Substitutions in a minibinder against a DUF2513 protein

The starting design is a 65-residue minibinder that lays two helices against a DUF2513 domain-containing protein from Enterobacterales.

Target sequence: MSAPDNIVKFNEVTGVILASLYESFPVKKSFEVTSLFPETAVEPSDKPIINHEAIFVTSATEWLFQTGYISVNKIIFGHSVRDAVLTAKGLELLKLTPDAIGPSFGDKLLEATKSGMKDTIVNVSSAVLTSGISLLYKTLGS

Starting sequence: NEIEKEKKLKRYRREFQEQLQEFIKEEIKKIGSDEEGLKILKQRVEDLKIGFEYRKEKWKKKLFQ

Co-folded model of the target and the binder:
Amino acid sequence: MSAPDNIVKFNEVTGVILASLYESFPVKKSFEVTSLFPETAVEPSDKPIINHEAIFVTSATEWLFQTGYISVNKIIFGHSVRDAVLTAKGLELLKLTPDAIGPSFGDKLLEATKSGMKDTIVNVSSAVLTSGISLLYKTLGS
Amino acid sequence: NEIEKEKKLKRYRREFQEQLQEFIKEEIKKIGSDEEGLKILKQRVEDLKIGFEYRKEKWKKKLFQ
Repeated sequence: MSAPDNIVKFNEVTGVILASLYESFPVKKSFEVTSLFPETAVEPSDKPIINHEAIFVTSATEWLFQTGYISVNKIIFGHSVRDAVLTAKGLELLKLTPDAIGPSFGDKLLEATKSGMKDTIVNVSSAVLTSGISLLYKTLGS
Repeated sequence: NEIEKEKKLKRYRREFQEQLQEFIKEEIKKIGSDEEGLKILKQRVEDLKIGFEYRKEKWKKKLFQ
């Protein structure tokens, strides 16, 4: 079963963001969208100027912030993020080892991001977000 | 030449303004009369202008190197 295109893209974007913040933790990281996602860069030319890909990235960042996985000082819509860092909740989630003795979610995302393995990023991010939802339900149900 | 480079920069700004107006129109359709939504949209418009000026300045530097 394939997820809708927007969910696949969201998983890829969040995976890259989480991997980056896992790598920099606990040092706060500021980034322009086009620096972290070079493929979103729009060459100054005849092409469209409003960068909808960058808008998607800052929207995903805002969701991670509002849901409590990251802390940010400011999100400049469609452009950049200032002073982002994993929260305790975000770090705890990325330190989970999904099966047996093996690399954590954070380690898997970081390796996949450095290797440019987009399908792996999407799949691991999906598992990360599913695990976060499951932890929330267990807390509420207890 | 410099005249062509300045013409490209003016076209770039004009295209941004046109695209920004279309963006605003589409967002207002979603927001309607929601006052909080409109305040957020105003801030997002200012943020988009920041991003545009940043990219324009980078391009201007490359164009006039």

From the binder's first helix, Tyr12, Phe16, Gln19 and Phe23 meet a target loop carrying Pro44, Ile49 and Ile50. From its second, Arg44, Asp47 and Leu48 gather around target Phe77 in another loop, while Tyr54 rests on target strand residues Glu32 and His79. All structures and changes in binding described here are computed predictions, not measurements. Each variant is built from and compared with the reference, the best design up to that point.

1. R55G removes a second-helix arginine that hydrogen-bonds to the backbone of target Ile49. The variant is predicted to bind more weakly than the starting design. Gly55 makes no lasting contact, so the bond is lost with nothing in return, and glycine may also loosen the helix.

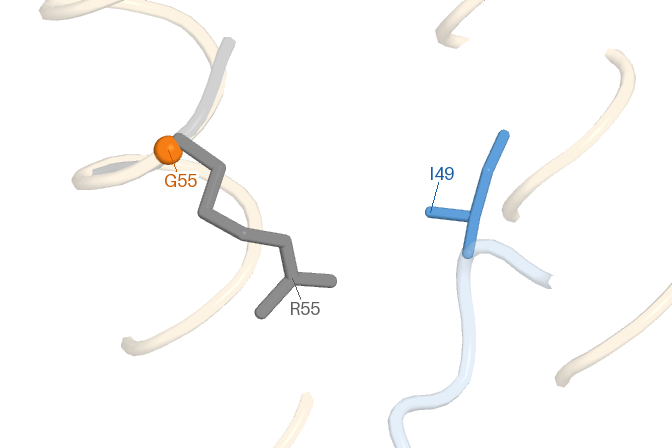
R55G beside target Ile49, with the old side chain in gray, the new residue in orange and the target in blue. Throughout, dashed lines are the polar contacts of just the one model drawn; the text goes by what most predictions agree on, which may be fewer bonds.

2. F23Y adds a hydroxyl to a first-helix ring lying against target Ile50 and Phe77. Predicted binding is essentially unchanged, and the reference stays. Tyr23 only grazes target Phe77, so the contacts do not explain why the substitution is tolerated.

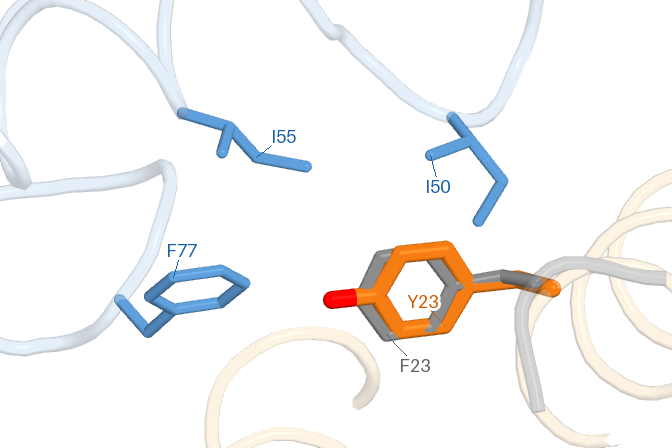
F23Y with target Ile50, Ile55 and Phe77.

3. R44N puts a short, neutral amide in place of a second-helix arginine resting on target Phe77. This variant comes out ahead in the prediction and becomes the reference. Asn44 meets the same ring, leaving no new contact to account for the gain. A neutral side chain may suit this hydrophobic spot better than a long, charged one.

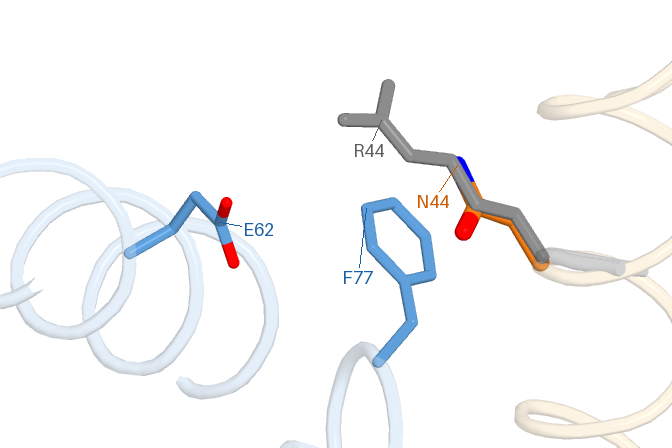
R44N with target Glu62 and Phe77.

4. Q19E and R55E place a glutamate on each helix. Binder Gln19 lies against target Pro48 and Ile49 and hydrogen-bonds to the target backbone at Ile49 and Ile50; binder Arg55 touches target Val42 and bonds to the backbone of target Ile49. The variant is predicted to bind more tightly, and both substitutions join R44N in the reference. Glu19 keeps the backbone bonds and adds packing against target Ile50, while Glu55 touches and hydrogen-bonds to target His79, despite the like charge of target Glu32 nearby. Binder Asp47 also gains a salt bridge to target Lys74. A carboxylate plausibly suits the loop's backbone NH groups, but neither substitution can be credited alone.

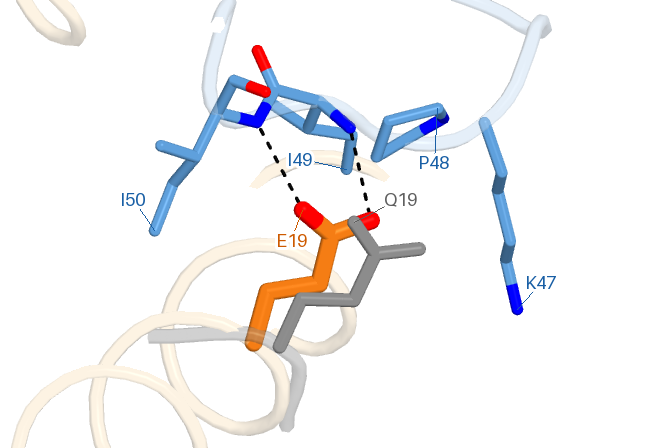
Q19E with target Lys47, Pro48, Ile49 and Ile50.

5. Q43I and G51S alter the second helix, where Gln43 brushes target Lys74 and Gly51 lightly meets target Ile76 and His79. By the score, the pair is far inferior. Ile43 has no stable partner, and Ser51 presses on target His79. Binder Glu55 loses its packing on that histidine, binder Ile50 leaves target Ile76, and the bridge to target Lys74 breaks. Serine may crowd a close approach to the target, though its effect is not isolated.

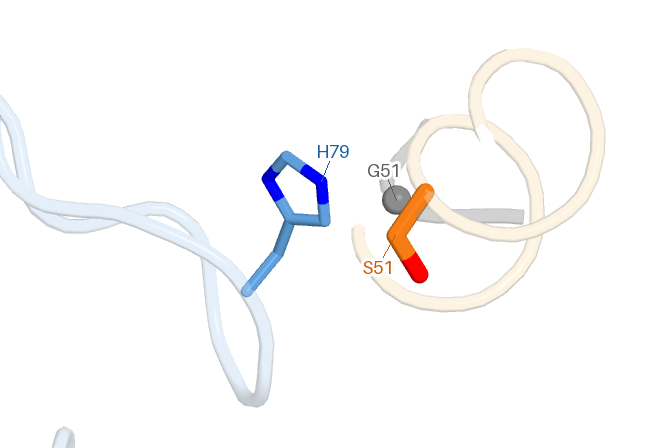
G51S beside target His79.

6. Y12L exchanges a first-helix aromatic ring, which spans target Pro44 and Ile49, for leucine. The model rates this variant less likely to bind. Leu12 retains only target Pro44, and although binder Phe52 now reaches target Ile49, the broader tyrosine probably covers the loop better.

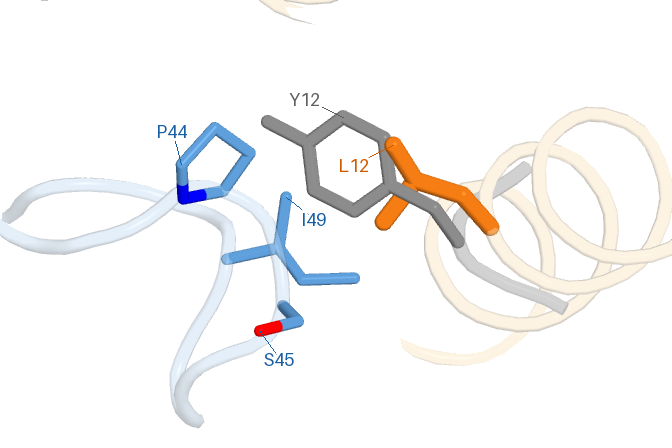
Y12L with target Pro44, Ser45 and Ile49.

7. E19F introduces a ring where the binder's glutamate nestles against target Pro48, Ile49 and Ile50 and bonds to the loop backbone. Predicted binding is much weaker. Phe19 lies instead against target Asn51 and His52, while binder Glu15 and Phe16 let go of target Lys47 and Ile50, respectively. The ring cannot form the backbone bonds and seems too bulky for the original site.

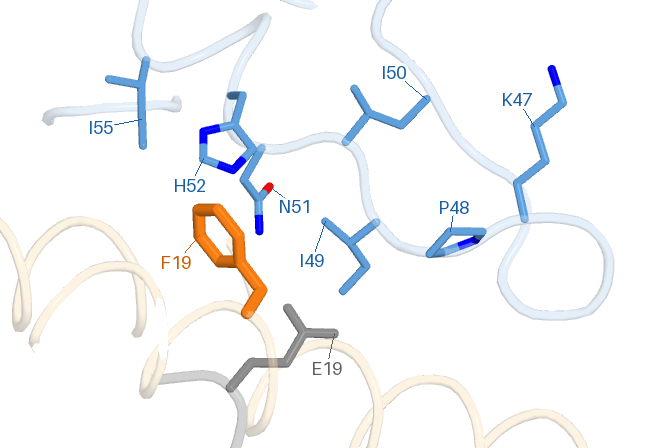
E19F with target Lys47 through His52, and target Ile55.

8. N44Q lengthens the binder's amide next to target Phe77 by a methylene group. The variant comes out level in the prediction, and Asn44 is retained. Gln44 still touches the ring, although binder Phe23 loses target Ile50. Neutral character appears to matter more here than exact length.

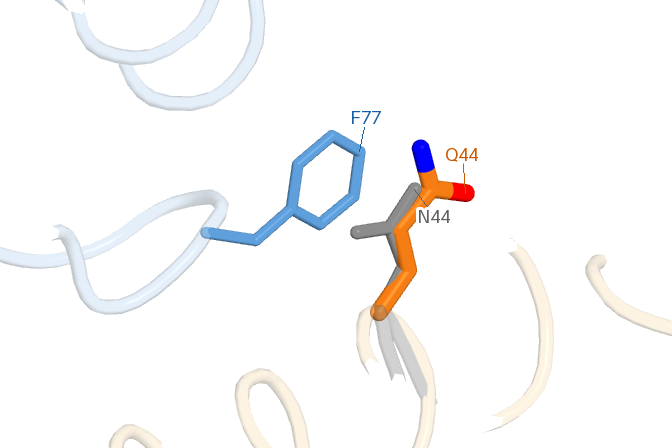
N44Q beside target Phe77.

9. E19I and F23W replace the backbone-bonding glutamate and enlarge the first-helix ring that touches target Ile50 and Phe77. Together they come out behind in the prediction. Both new residues keep their predecessors' packing partners, but Ile19 makes no backbone bonds and the binder shifts on the target. The missing bonds are a likely cause, though tryptophan may contribute.

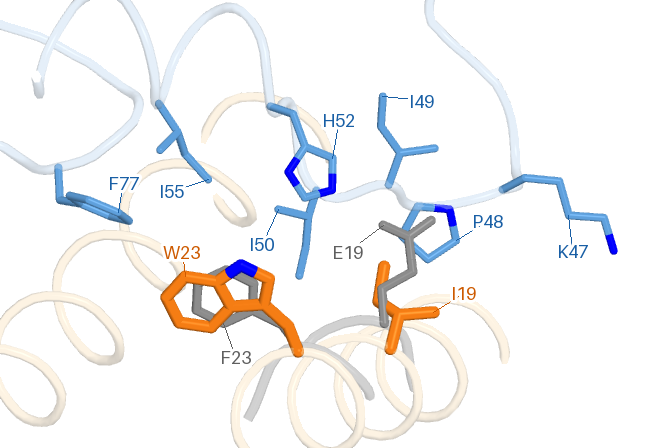
E19I and F23W with target residues including Pro48, Ile49, Ile50 and Phe77.

10. E15P and F16S change neighbors on the first helix: Glu15 forms a salt bridge with target Lys47, and Phe16 covers target Ile49 and Ile50. This variant is far less likely to bind, by the model. It cannot be placed reliably on the target, so its contacts are unknown. Proline may disrupt the helix and serine removes hydrophobic surface; either could be responsible.

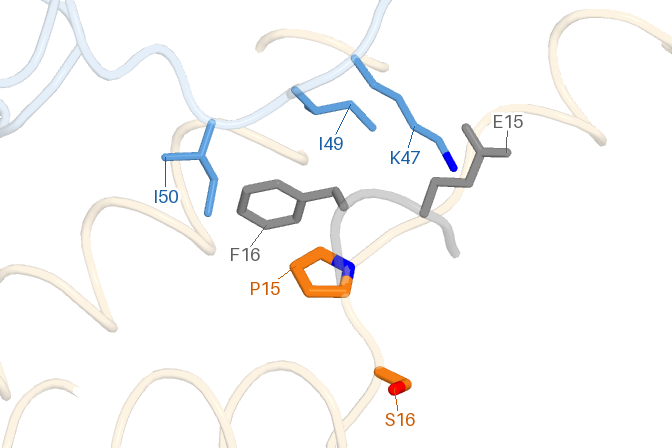
E15P and F16S overlaid on the reference pose, with target Lys47, Ile49 and Ile50.

11. E15K reverses the charge of the binder residue paired with target Lys47. The result is inferior by the score. Lys15 hydrogen-bonds to the backbone of target Pro44 and Lys47 and leans on target Ile49. These contacts apparently do not repay the loss of the salt bridge, which suggests that this part of the loop prefers an acidic partner.

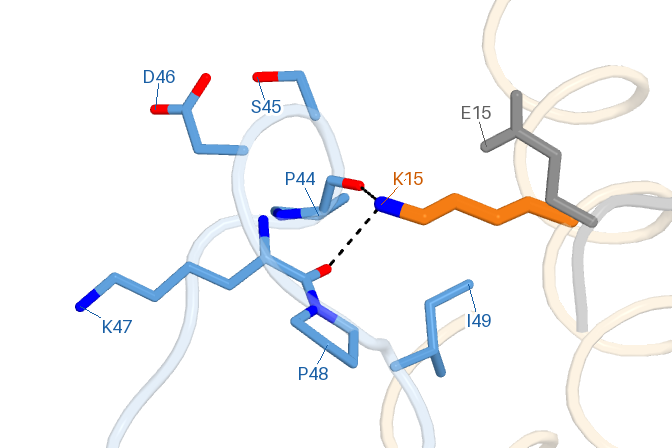
E15K with the target stretch from Pro44 to Ile49.

12. E19L and K58N replace the glutamate bonded to the target loop's backbone and a second-helix lysine that pairs with target Glu32. The variant is predicted to bind more weakly. Leu19 keeps the packing without the hydrogen bonds, and Asn58 only skims target Pro44. Either lost polar interaction could matter, but the pattern at position 19 echoes variant 9 and suggests that hydrophobic contact alone falls short.

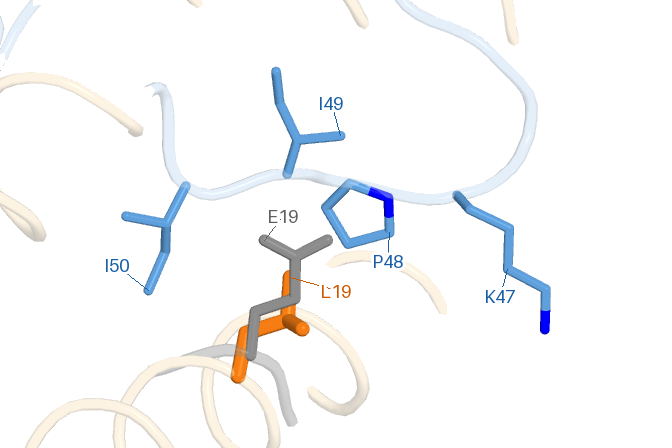
E19L with target Lys47, Pro48, Ile49 and Ile50.

13. L20G strips away a first-helix side chain that sits against target Ile50. The variant falls far behind in the prediction. Gly20 hardly reaches that isoleucine, the binder settles differently, and the salt bridges to target Lys47 and Lys74 disappear. Leucine probably helps seat the whole binder, through both its packing and its preference for a helix.

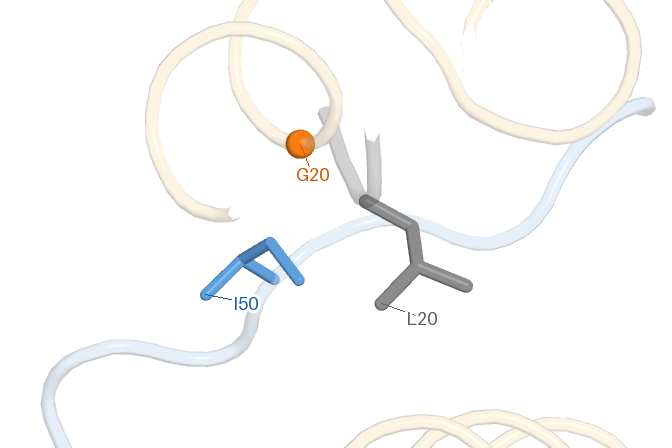
L20G beside target Ile50, with the earlier binder overlaid on the new pose.

14. E19S and L20I shorten the backbone-bonding glutamate and move the branch point of the adjacent leucine; both original residues touch target Ile50. Much weaker binding is predicted. Ser19 still meets target Ile50 but bonds to the backbone of target Pro48 instead, and Ile20 has only marginal contact with target Ile50. Serine may be too short and isoleucine poorly shaped for the site, but their effects cannot be separated.

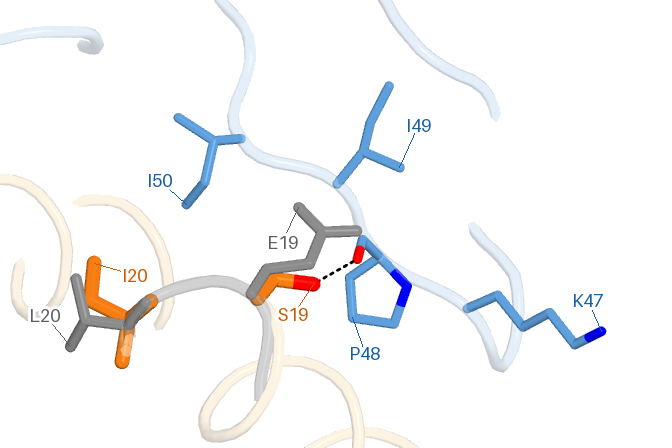
E19S and L20I with the target stretch from Lys47 to Ile50.

15. L20I and D47E alter the leucine on target Ile50 and a second-helix aspartate that pairs with target Lys74, lies against target Ile76 and Phe77, and bonds to the latter's backbone. The combination is far inferior by the score. Ile20 again scarcely meets its partner, and Glu47 keeps only the interactions with target Phe77. The longer acid may overshoot target Lys74. Sharing L20I with variant 14 casts suspicion on that substitution without isolating it.

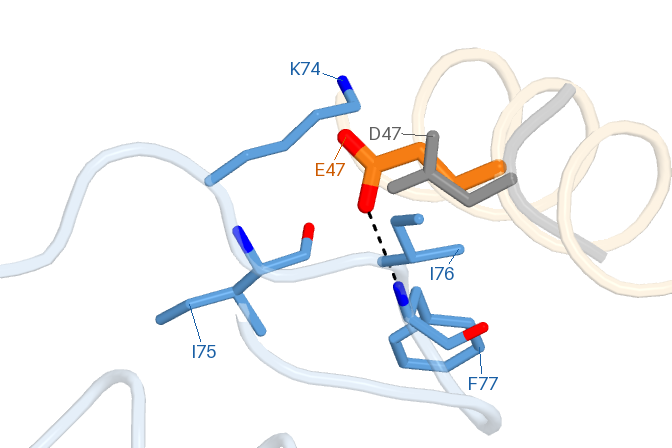
D47E with target Lys74, Ile75, Ile76 and Phe77.

16. E15Q and E55Q turn the binder's acidic partners of target Lys47 and His79 into amides. By the model, binding becomes less likely. The binder moves, with Gln15 against target Pro48 and Gln55 touching target Val42 and bonding to the backbone of target Ile49, as Arg55 did. A cost from losing the salt bridge would agree with variant 11, though leaving target His79 may also count.

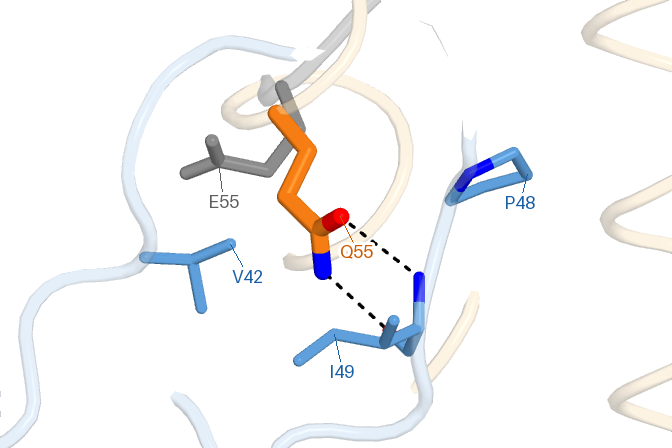
E55Q with target Val42, Pro48 and Ile49, the earlier binder overlaid on the new pose.

17. L20Y puts a large, polar-tipped ring in place of the leucine against target Ile50. The variant is much less likely to bind, by the model, and no dependable bound arrangement emerges. Tyrosine may simply not fit. Taken with the glycine result, this suggests a site that tolerates neither a much smaller nor a much larger residue.

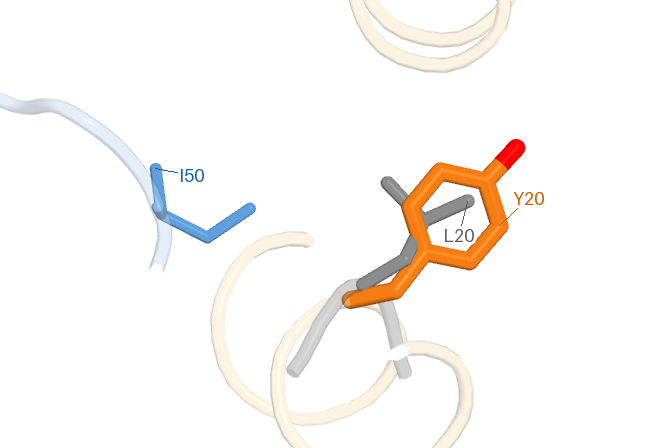
L20Y beside target Ile50.

18. Y12E and E55I replace the ring covering target Pro44 and Ile49 with an acid, and the acid bonded to target His79 with a hydrophobic branch. The pair comes out far behind in the prediction, with no trustworthy placement from which to read contacts. A charge is probably a poor match for the nonpolar loop residues, and isoleucine's side chain cannot hydrogen-bond to histidine, but the share of each is unknown.

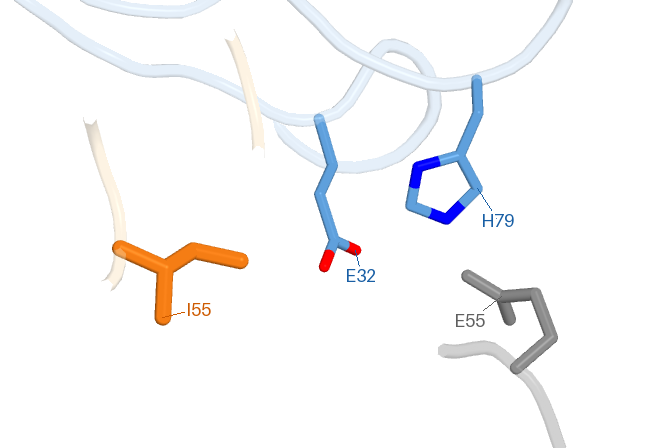
E55I overlaid on the reference pose, with target Glu32 and His79.

The best design overall is variant 4, which carries Q19E, R44N and R55E. It is predicted to bind much more tightly than the starting design, and its interface is modelled with confidence.

Final sequence: NEIEKEKKLKRYRREFQEELQEFIKEEIKKIGSDEEGLKILKQNVEDLKIGFEYEKEKWKKKLFQ

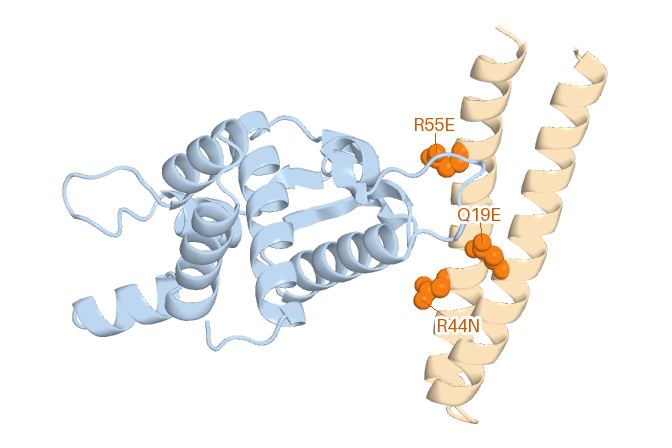
The final complex, with the target in pale blue, the binder in pale orange and the side chains changed from the start as orange spheres.

Along the target loop from Pro44 to Ile50, the predictions favor hydrophobic cover combined with well-placed acids. On the binder, that means a broad ring at position 12, an acid at 15 facing target Lys47, a glutamate at 19 that accepts backbone hydrogen bonds, and leucine at 20 against target Ile50. Binder Phe16 and Phe23 complete this surface, and tyrosine is tolerated at 23.

On the binder's second helix, the predictions favor a neutral amide, asparagine or glutamine, at position 44, which joins binder Leu48 against target Phe77. Support comes only from paired substitutions for keeping binder Asp47 opposite target Lys74, Gly51 and Glu55 near target His79, and Lys58 opposite target Glu32.

The predictions disfavor glycine at binder positions 20 and 55, tyrosine at 20, leucine at 12, a positive charge at 15, and hydrophobic replacements at 19 that give up the backbone bonds.